# Edits to a minibinder against a cupin type-2 domain-containing protein

The target was a cupin type-2 domain-containing protein.

Target sequence: MSTEIGGKELKVIHGTQDPSTTTQTRGMTRKPGIDSNTVGASKIWLGHVTCDPNTLGPPHHHGEAETAAYVLKGQIRVYFGEDFKEFVDAGPGDFIFVPAHMPHIEGNVTGEPAEAVLSRGPDNIVINLDE

Starting binder sequence: MVVHRLGDRFEVVFFEVVEVGKDKMPLPVIGVMTLEETEKEFDKAIAEVPKKSKNPELQKKAIEILKEKKAEAVKKMKEMLQ

Predicted complex (target, then binder):
């Protein structure tokens, strides 16, 4: 039996790898785990995000990509809707789904750090609305 | 624009895209900030306008909007702090 399918191997990406991270805004750190660079993934992206207290990100959407998040620690707030006046809060154990094309802002309005697992498919697409 | 008090800080969410002809400029001021920090972020956004566009009409419109929203935010925060 082959150990590869379509040139891709079953792999573990260890959480202690280098902090080659992408930060979209000060106070947020996104660390990829599963993507094209780490495992050659072409249909999913999965990573870890930390969000400092009192931090909000920029307005954006993900084009064709859908986003899911699972909150590990703290609270994440996501603003959406007209003038971003709507919001939801998610705490540890909660799941967040953001539809394709939906403009939103996420962050942490509490005094404690927040952490989540973040997934995006089919691609890791971010379209900032403030650029 | 959202301005809500969170203790001695405020969540501030302002975002608008200004268009003149084919030219456009996004104007974000977003954060969890004190009154003083909010003033500084609006002033920073105003100062950045000439770097984002060479269209004078767009620059003028963007600066007018940012000044109006700054005054609105500061007024709301002062009322909430009383």
């Amino acid at each position: 039996m082959s150990t590869e399918i379509g040139g891709k191997e079953l792999k573990v990406i260890h959480g202690t790898q280098d902090p080659s991270t992408t930060t979209q805004t000060r106070g947020m750190t996104r660390k990829p785990g599963i993507d094209s660079n780490t495992v050659g993934a072409s249909k999913i992206w999965l990573g870890h995000v930390t969000c400092d207290p009192n931090t909000l990100g920029p307005p954006h959407h993900h084009g064709e990509a859908e986003t899911a998040a699972y909150v590990l620690k703290g609270q994440i707030r996501v603003y959406f809707g007209e003038d971003f006046k709507e919001f939801v809060d998610a705490g540890p154990g909660d799941f967040i789904f953001v539809p394709a094309h939906m403009p939103h802002i996420e962050g942490n309005v509490t005094g404690e750090p927040a952490e989540a697992v973040l997934s995006r498919g089919p691609d890791n697409i971010v379209i900032n609305l403030d650029e | 624009m959202v301005v809500h008090r969170l203790g001695d800080r405020f969540e501030v969410v302002f975002f608008e895209v200004v268009e003149v002809g084919k030219d456009k400029m996004p104007l974000p001021v977003i954060g969890v900030m004190t009154l003083e920090e909010t003033e500084k972020e609006f002033d920073k956004a105003i100062a950045e306008v000439p770097k984002k566009s060479k269209n004078p009409e767009l620059q003028k419109k963007a600066i007018e909007i940012l000044k109006e929203k700054k005054a609105e935010a500061v007024k709301k925060m002062k009322e909430m702090l009383q």

All structures and binding changes described here were predicted by computation, and none was observed experimentally.

## Phenylalanine 15 to leucine and isoleucine 30 to methionine

In the starting binder, the first incumbent, Phe15 on strand 2 lay against target Pro59, Phe84, Leu129 and Asp130, while Ile30 on strand 3 met target Leu56, Pro59 and Ile105. The predicted result of the paired edits was a large setback. The mutant could not be placed reliably on the target, and neither edit could be blamed individually.

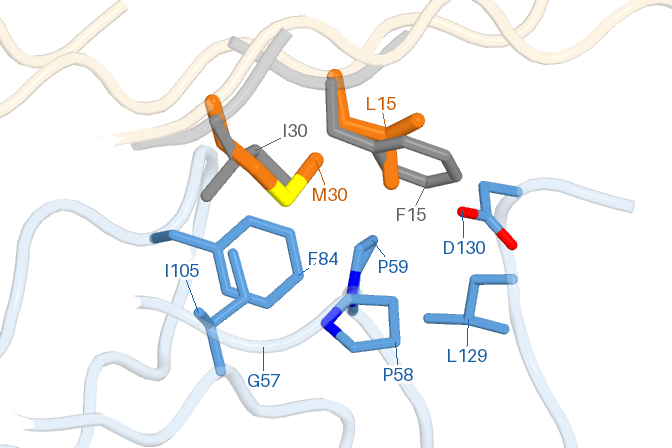
Phenylalanine 15 to leucine and isoleucine 30 to methionine near target Pro59, Phe84 and Ile105, with old side chains gray, new ones orange and target residues blue. These views use one predicted model apiece and draw its polar contacts as dashes; the text counts only contacts that most of the models share.

## Phenylalanine 15 to leucine

This mutant changed only Phe15, whose ring sat among the target's loops. Predicted binding suffered greatly, and again no dependable bound arrangement emerged. Leucine is hydrophobic but smaller and not flat, suggesting that the site needed the broad aromatic surface.

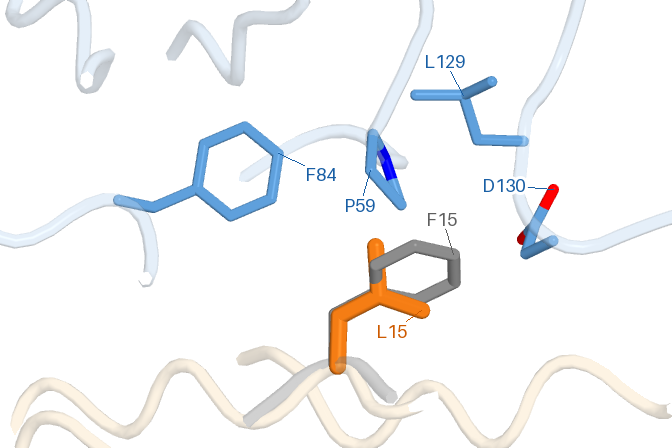
Phenylalanine 15 to leucine, superimposed on the earlier design's pose, with target Pro59, Phe84, Leu129 and Asp130.

## Valine 12 to methionine and isoleucine 30 to tryptophan

Binder Val12 on strand 2 only grazed target Leu56, whereas Ile30 rested on target Leu56, Pro59 and Ile105. Enlarging both strongly disfavored modelled binding and left the binder's placement uncertain. Tryptophan may have overfilled that hydrophobic patch, although its effect was not isolated.

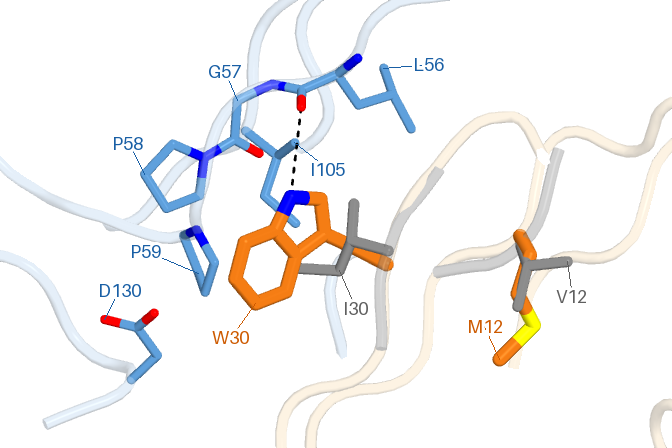
Valine 12 to methionine and isoleucine 30 to tryptophan, near target Leu56, Pro59 and Ile105.

## Valine 17 to arginine

Binder Val17, on strand 2, had no consistent contact with the target. Arginine appeared to help predicted binding, and this mutant became the incumbent. Arg17 formed a hydrogen bond to the backbone of target Leu129. A longer side chain may have suited this peripheral site, although the bond itself was not necessarily the cause.

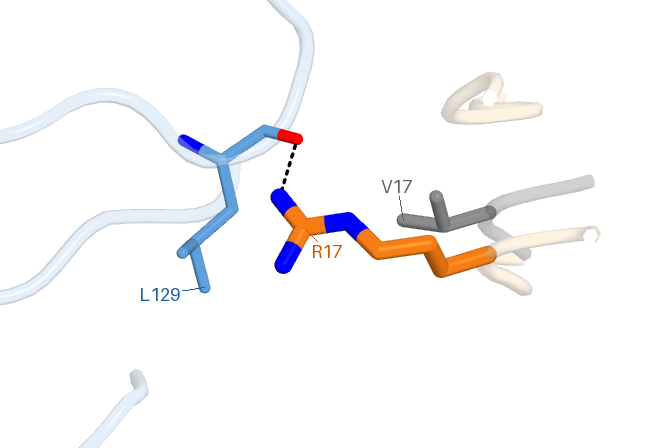
Valine 17 to arginine, with target Leu129.

## Proline 28 to arginine

Pro28, on binder strand 3, rested against target Asp130. The edit amounted to a large computed setback. Arg28 nevertheless formed a salt bridge with target Asp130 and touched target Pro58 and Pro59, so the contacts did not explain the loss. Proline's compact, rigid ring may have mattered more than an added charge pair.

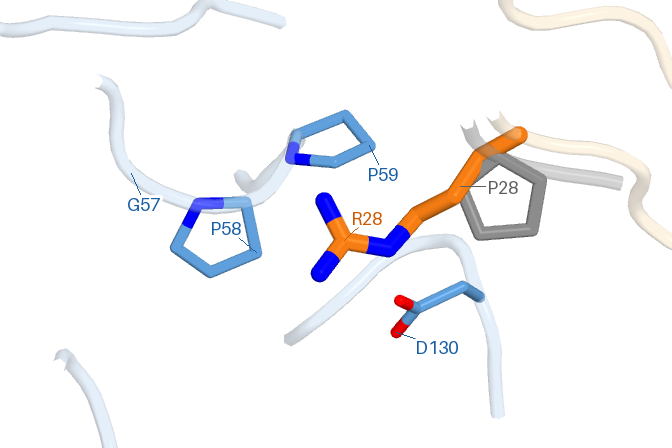
Proline 28 to arginine, with target Pro58, Pro59 and Asp130.

## Leucine 6 to asparagine

Leu6, on binder strand 1, made a nonpolar contact with target Val109. With asparagine there, predicted binding improved, and the edit joined Arg17 in the incumbent. Asn6 hydrogen-bonded to the backbone of target Val109. Binder Glu11 also gained contact with that valine, and binder Val13 with target Phe84. The short amide probably satisfied an exposed loop backbone group and let the sheet settle closer.

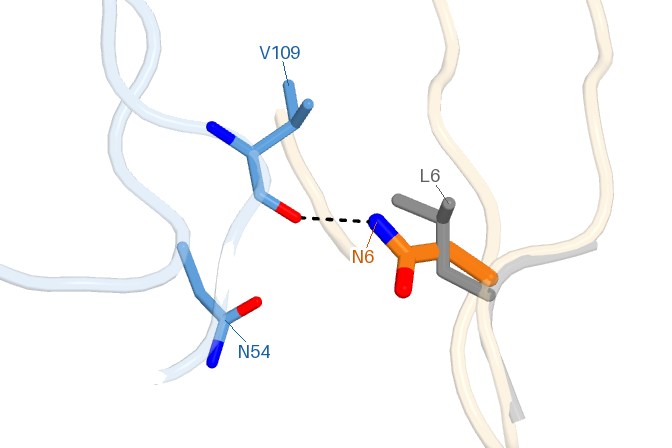
Leucine 6 to asparagine, with target Asn54 and Val109.

## Proline 26 to asparagine

Pro26, on binder strand 3, leaned on the target's terminal Asp130 and Glu131. Asparagine at this site disfavored modelled binding. Asn26 touched target Leu129 and bonded to its backbone, while binder Arg17 lost its own bond there. Binder Phe15 parted from target Asp130, and binder Arg9 met target Asn54. Removing proline may have rearranged the target's tail unfavorably.

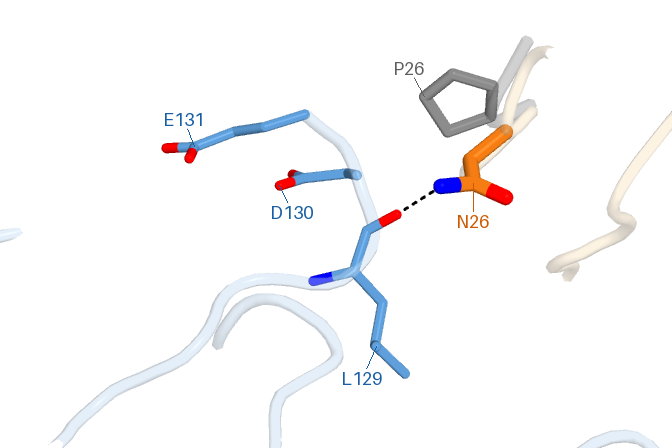
Proline 26 to asparagine, with target Leu129, Asp130 and Glu131.

## Histidine 4 to valine

His4, on binder strand 1, lay against target Phe87. The edit appeared neutral for predicted binding and was not retained. Val4 made no persistent target contact, which suggested that the histidine's ring packing had contributed little.

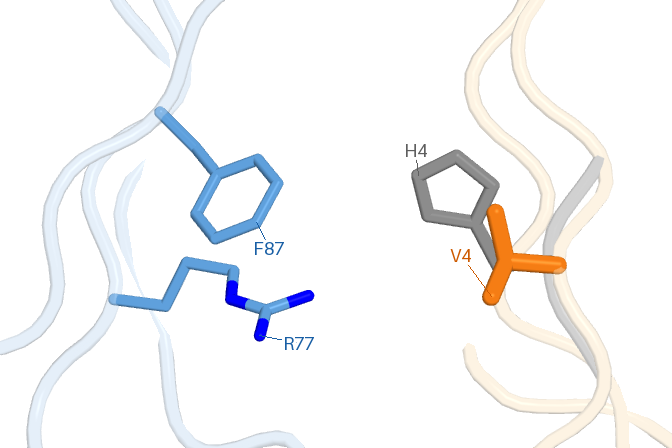
Histidine 4 to valine, with target Arg77 and Phe87.

## Arginine 17 to glycine and valine 32 to arginine

Binder Arg17 bonded to the backbone of target Leu129, and Val32 on strand 3 nestled among target Asn54, Leu56 and Val109. Together the edits were a large predicted setback, and no reliable complex was obtained. Arginine may have forced charge and bulk into a mostly nonpolar site, or glycine may have loosened strand 2; the mutant did not distinguish these possibilities.

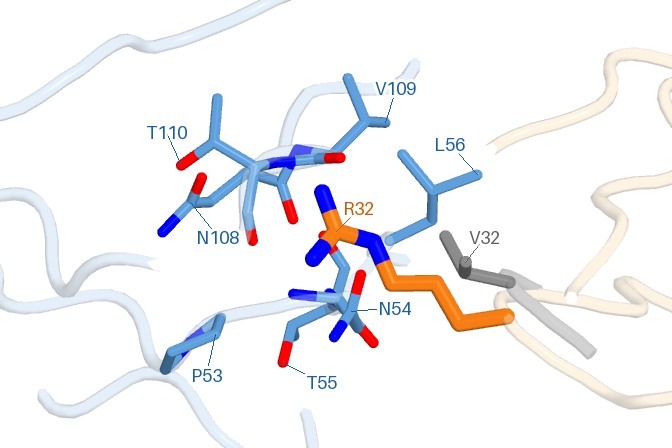
Valine 32 to arginine, superimposed on the earlier design's pose, near target Asn54, Leu56 and Val109.

## Arginine 17 to isoleucine

Binder Arg17, the hydrogen-bond partner of target Leu129, was next replaced alone. Computed binding was essentially unaffected, and the incumbent kept arginine. Ile17 had no lasting contact with the target, so the bond appeared dispensable. The contacts did not explain why isoleucine matched arginine when the similar valine had not.

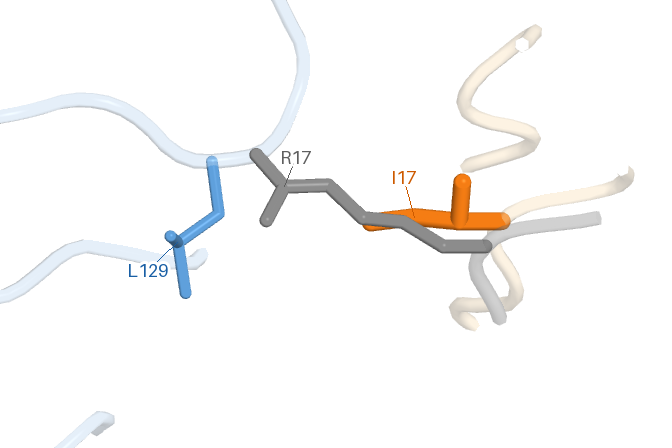
Arginine 17 to isoleucine, with target Leu129.

## Phenylalanine 15 to isoleucine

The ring of binder Phe15 spanned target Pro59, Phe84, Leu129 and Asp130. A branched aliphatic replacement strongly disfavored predicted binding. Ile15 kept target Pro59 and Phe84 but lost Leu129 and Asp130, while binder Arg9 picked up target Asn54. Isoleucine suits strands, but it was probably too short to reach the target's tail.

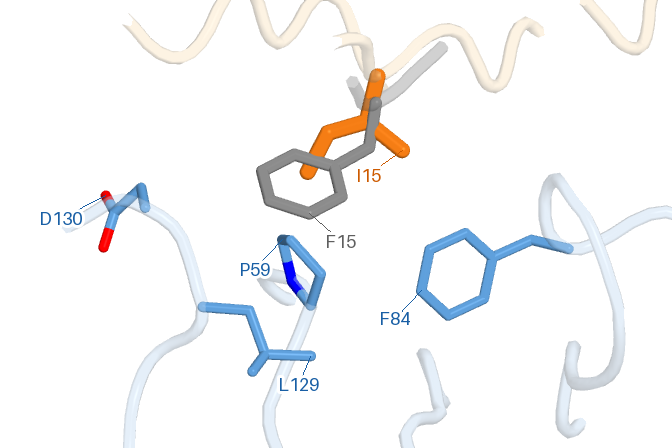
Phenylalanine 15 to isoleucine, with target Pro59, Phe84, Leu129 and Asp130.

## Histidine 4 to arginine and methionine 80 to leucine

Binder His4 touched target Phe87, whereas Met80 on helix 2 had no regular target partner. The pair seemed to help modelled binding, and both edits entered the incumbent. Arg4 still lay against target Phe87 but brought a like charge near target Arg77, and Leu80 stayed off the interface. These contacts did not account for the gain, which could have come from either edit.

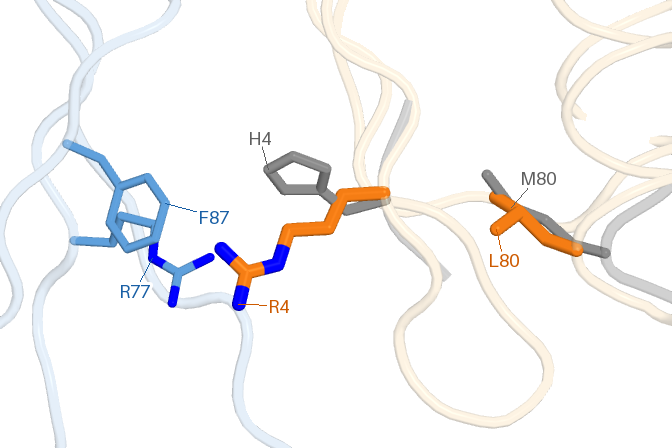
Histidine 4 to arginine and methionine 80 to leucine, with target Arg77 and Phe87.

## Phenylalanine 15 to leucine and valine 32 to leucine

Binder Phe15 linked target Pro59 and Phe84 to the target's tail, and binder Val32 contacted target Asn54, Leu56 and Val109. Overall, the prediction was a setback. Leu15 lost target Leu129 and Asp130, Leu32 lost target Leu56, and binder Val13 separated from target Tyr79. The missing ring probably contributed, as it had alone. The penalty was milder here, but the incumbent had changed, so Leu32 could not be credited.

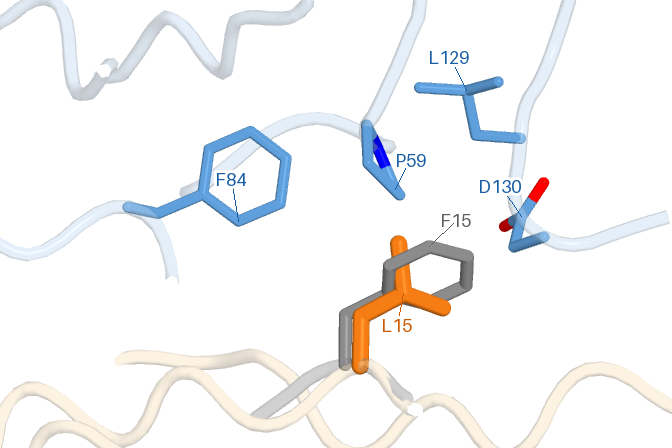
Phenylalanine 15 to leucine, with target Pro59, Phe84, Leu129 and Asp130.

## Proline 26 to tyrosine

Binder Pro26 supported target Asp130 and Glu131. With tyrosine in its place, expected binding suffered. Tyr26 touched only target Asp130, binder Pro28 lost that same residue, and binder Arg17 no longer bonded to target Leu129. As with asparagine, the likely cost was the loss of a proline-shaped surface that fitted the tail.

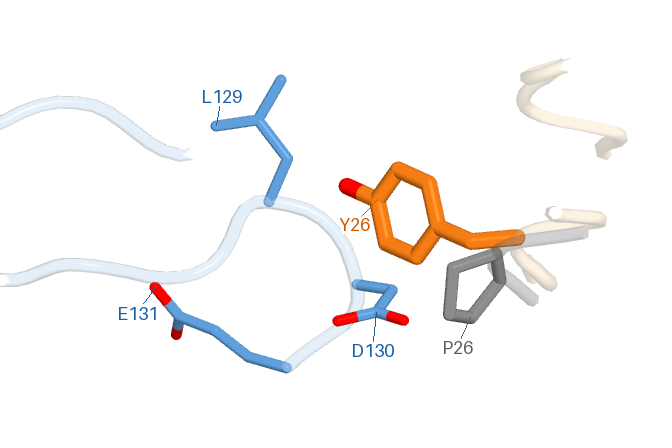
Proline 26 to tyrosine, with target Leu129, Asp130 and Glu131.

## Arginine 17 to lysine

This edit preserved the positive charge of binder Arg17, which bonded to the backbone of target Leu129. Its influence on predicted binding was neutral, and arginine stayed. Lys17 merely brushed target Leu129, again suggesting that the hydrogen bond was not essential.

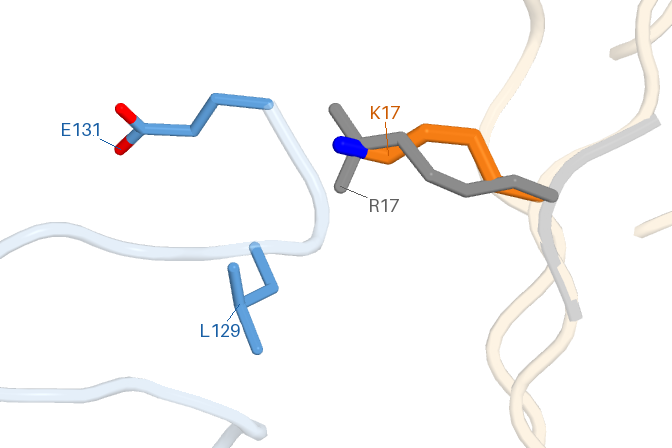
Arginine 17 to lysine, with target Leu129 and Glu131.

## Glycine 31 to leucine

Gly31, on binder strand 3, made only glancing contact with target Leu56. Leucine appeared to hurt computed binding. Its contact with target Leu56 was equally marginal, so the interface offered no clear explanation. The added side chain may have strained the binder's own packing.

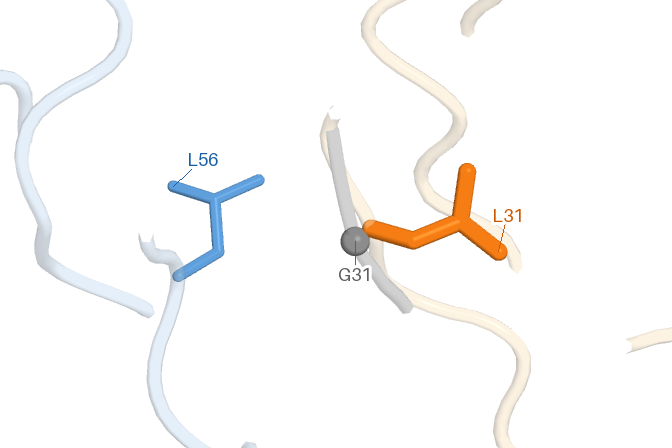
Glycine 31 to leucine, with target Leu56.

## Asparagine 6 to phenylalanine

Binder Asn6 was hydrogen-bonded to the backbone of target Val109. The edit produced a large predicted setback. Phe6 lay against that valine without the bond, and binder Val13 lost target Phe84. Together with the earlier leucine, this implied that a small polar side chain fitted here better than hydrophobic bulk.

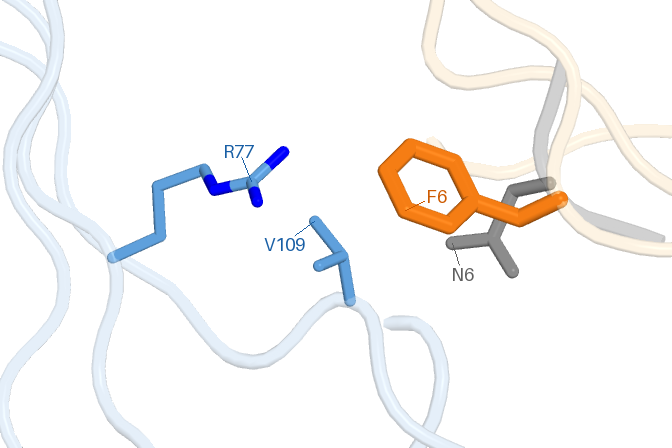
Asparagine 6 to phenylalanine, with target Arg77 and Val109.

## Valine 2 to tyrosine and valine 32 to phenylalanine

Val2, on binder strand 1, touched target Lys85, and binder Val32 met target Asn54, Leu56 and Val109. With both made aromatic, modelled binding suffered greatly. Tyr2 kept target Lys85, but Phe32 lost target Leu56. Target Tyr79 packed against binder Glu11 instead of Val13, and binder Phe15 lost target Phe84. Either ring could have shifted the sheet on the target.

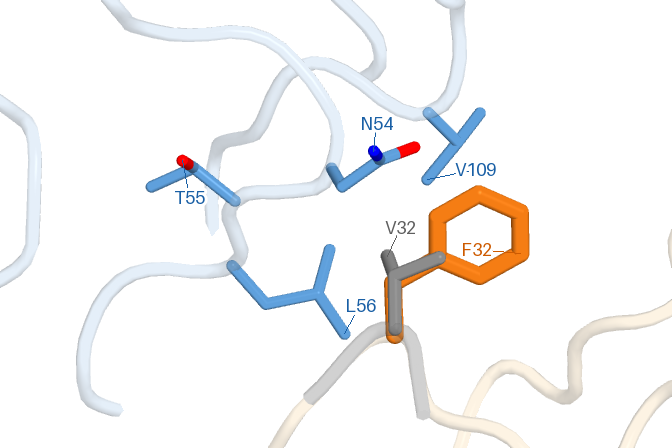
Valine 32 to phenylalanine, with target Asn54, Leu56 and Val109.

## Arginine 9 to serine and proline 26 to lysine

Arg9, on binder strand 2, skimmed target Asn54, while binder Pro26 lay against target Asp130 and Glu131. These edits strongly disfavored predicted binding. Ser9 held no stable target contact. Lys26 bonded to the backbones of target Leu129 and Glu131 and touched target Leu129 and Asp130, while binder Arg17 lost its bond. New hydrogen bonds again seemed a poor substitute for proline, although serine may have shared the blame.

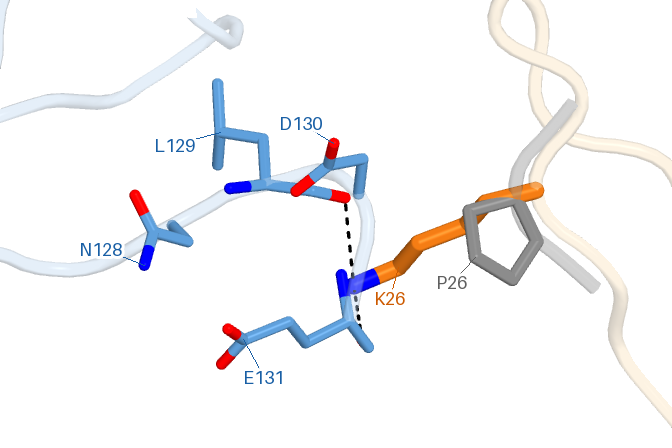
Proline 26 to lysine, with target Leu129, Asp130 and Glu131.

## Final design and target preferences

The last incumbent was the best design of the series and was predicted to bind far better than the start. It carried histidine 4 to arginine, leucine 6 to asparagine, valine 17 to arginine and methionine 80 to leucine, and its interface was modelled with confidence.

Final binder sequence: MVVRRNGDRFEVVFFERVEVGKDKMPLPVIGVMTLEETEKEFDKAIAEVPKKSKNPELQKKAIEILKEKKAEAVKKMKELLQ

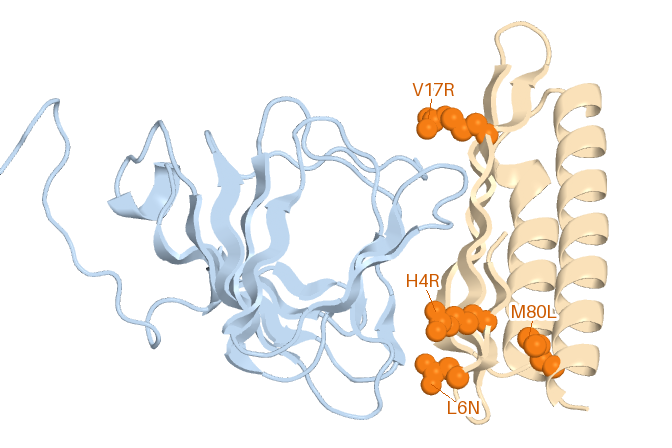
The final complex, with the target pale blue, the binder pale orange and side chains that differ from the start as orange spheres.

The predictions favored a binder sheet with an aromatic Phe15 reaching from target Pro59 and Phe84 to Leu129 and Asp130, a small polar Asn6 bonding to the backbone of target Val109, and rigid prolines at 26 and 28 beside the target's tail. Moderately sized aliphatic residues at binder 30 and 32 appeared to suit the patch around target Leu56, although these were changed only alongside other edits. Binder Glu11, which formed a salt bridge with target Arg77 and a hydrogen bond with Tyr79, and binder Val13, against target Tyr79 and Phe84, were never varied.

The periphery was more tolerant. Binder position 17 accepted arginine, lysine or isoleucine about equally, and Arg4 was favored in combination with Leu80. The predictions argued against shrinking Phe15, placing hydrophobic bulk at position 6, enlarging positions 30 to 32, or trading either proline for extra polar contacts.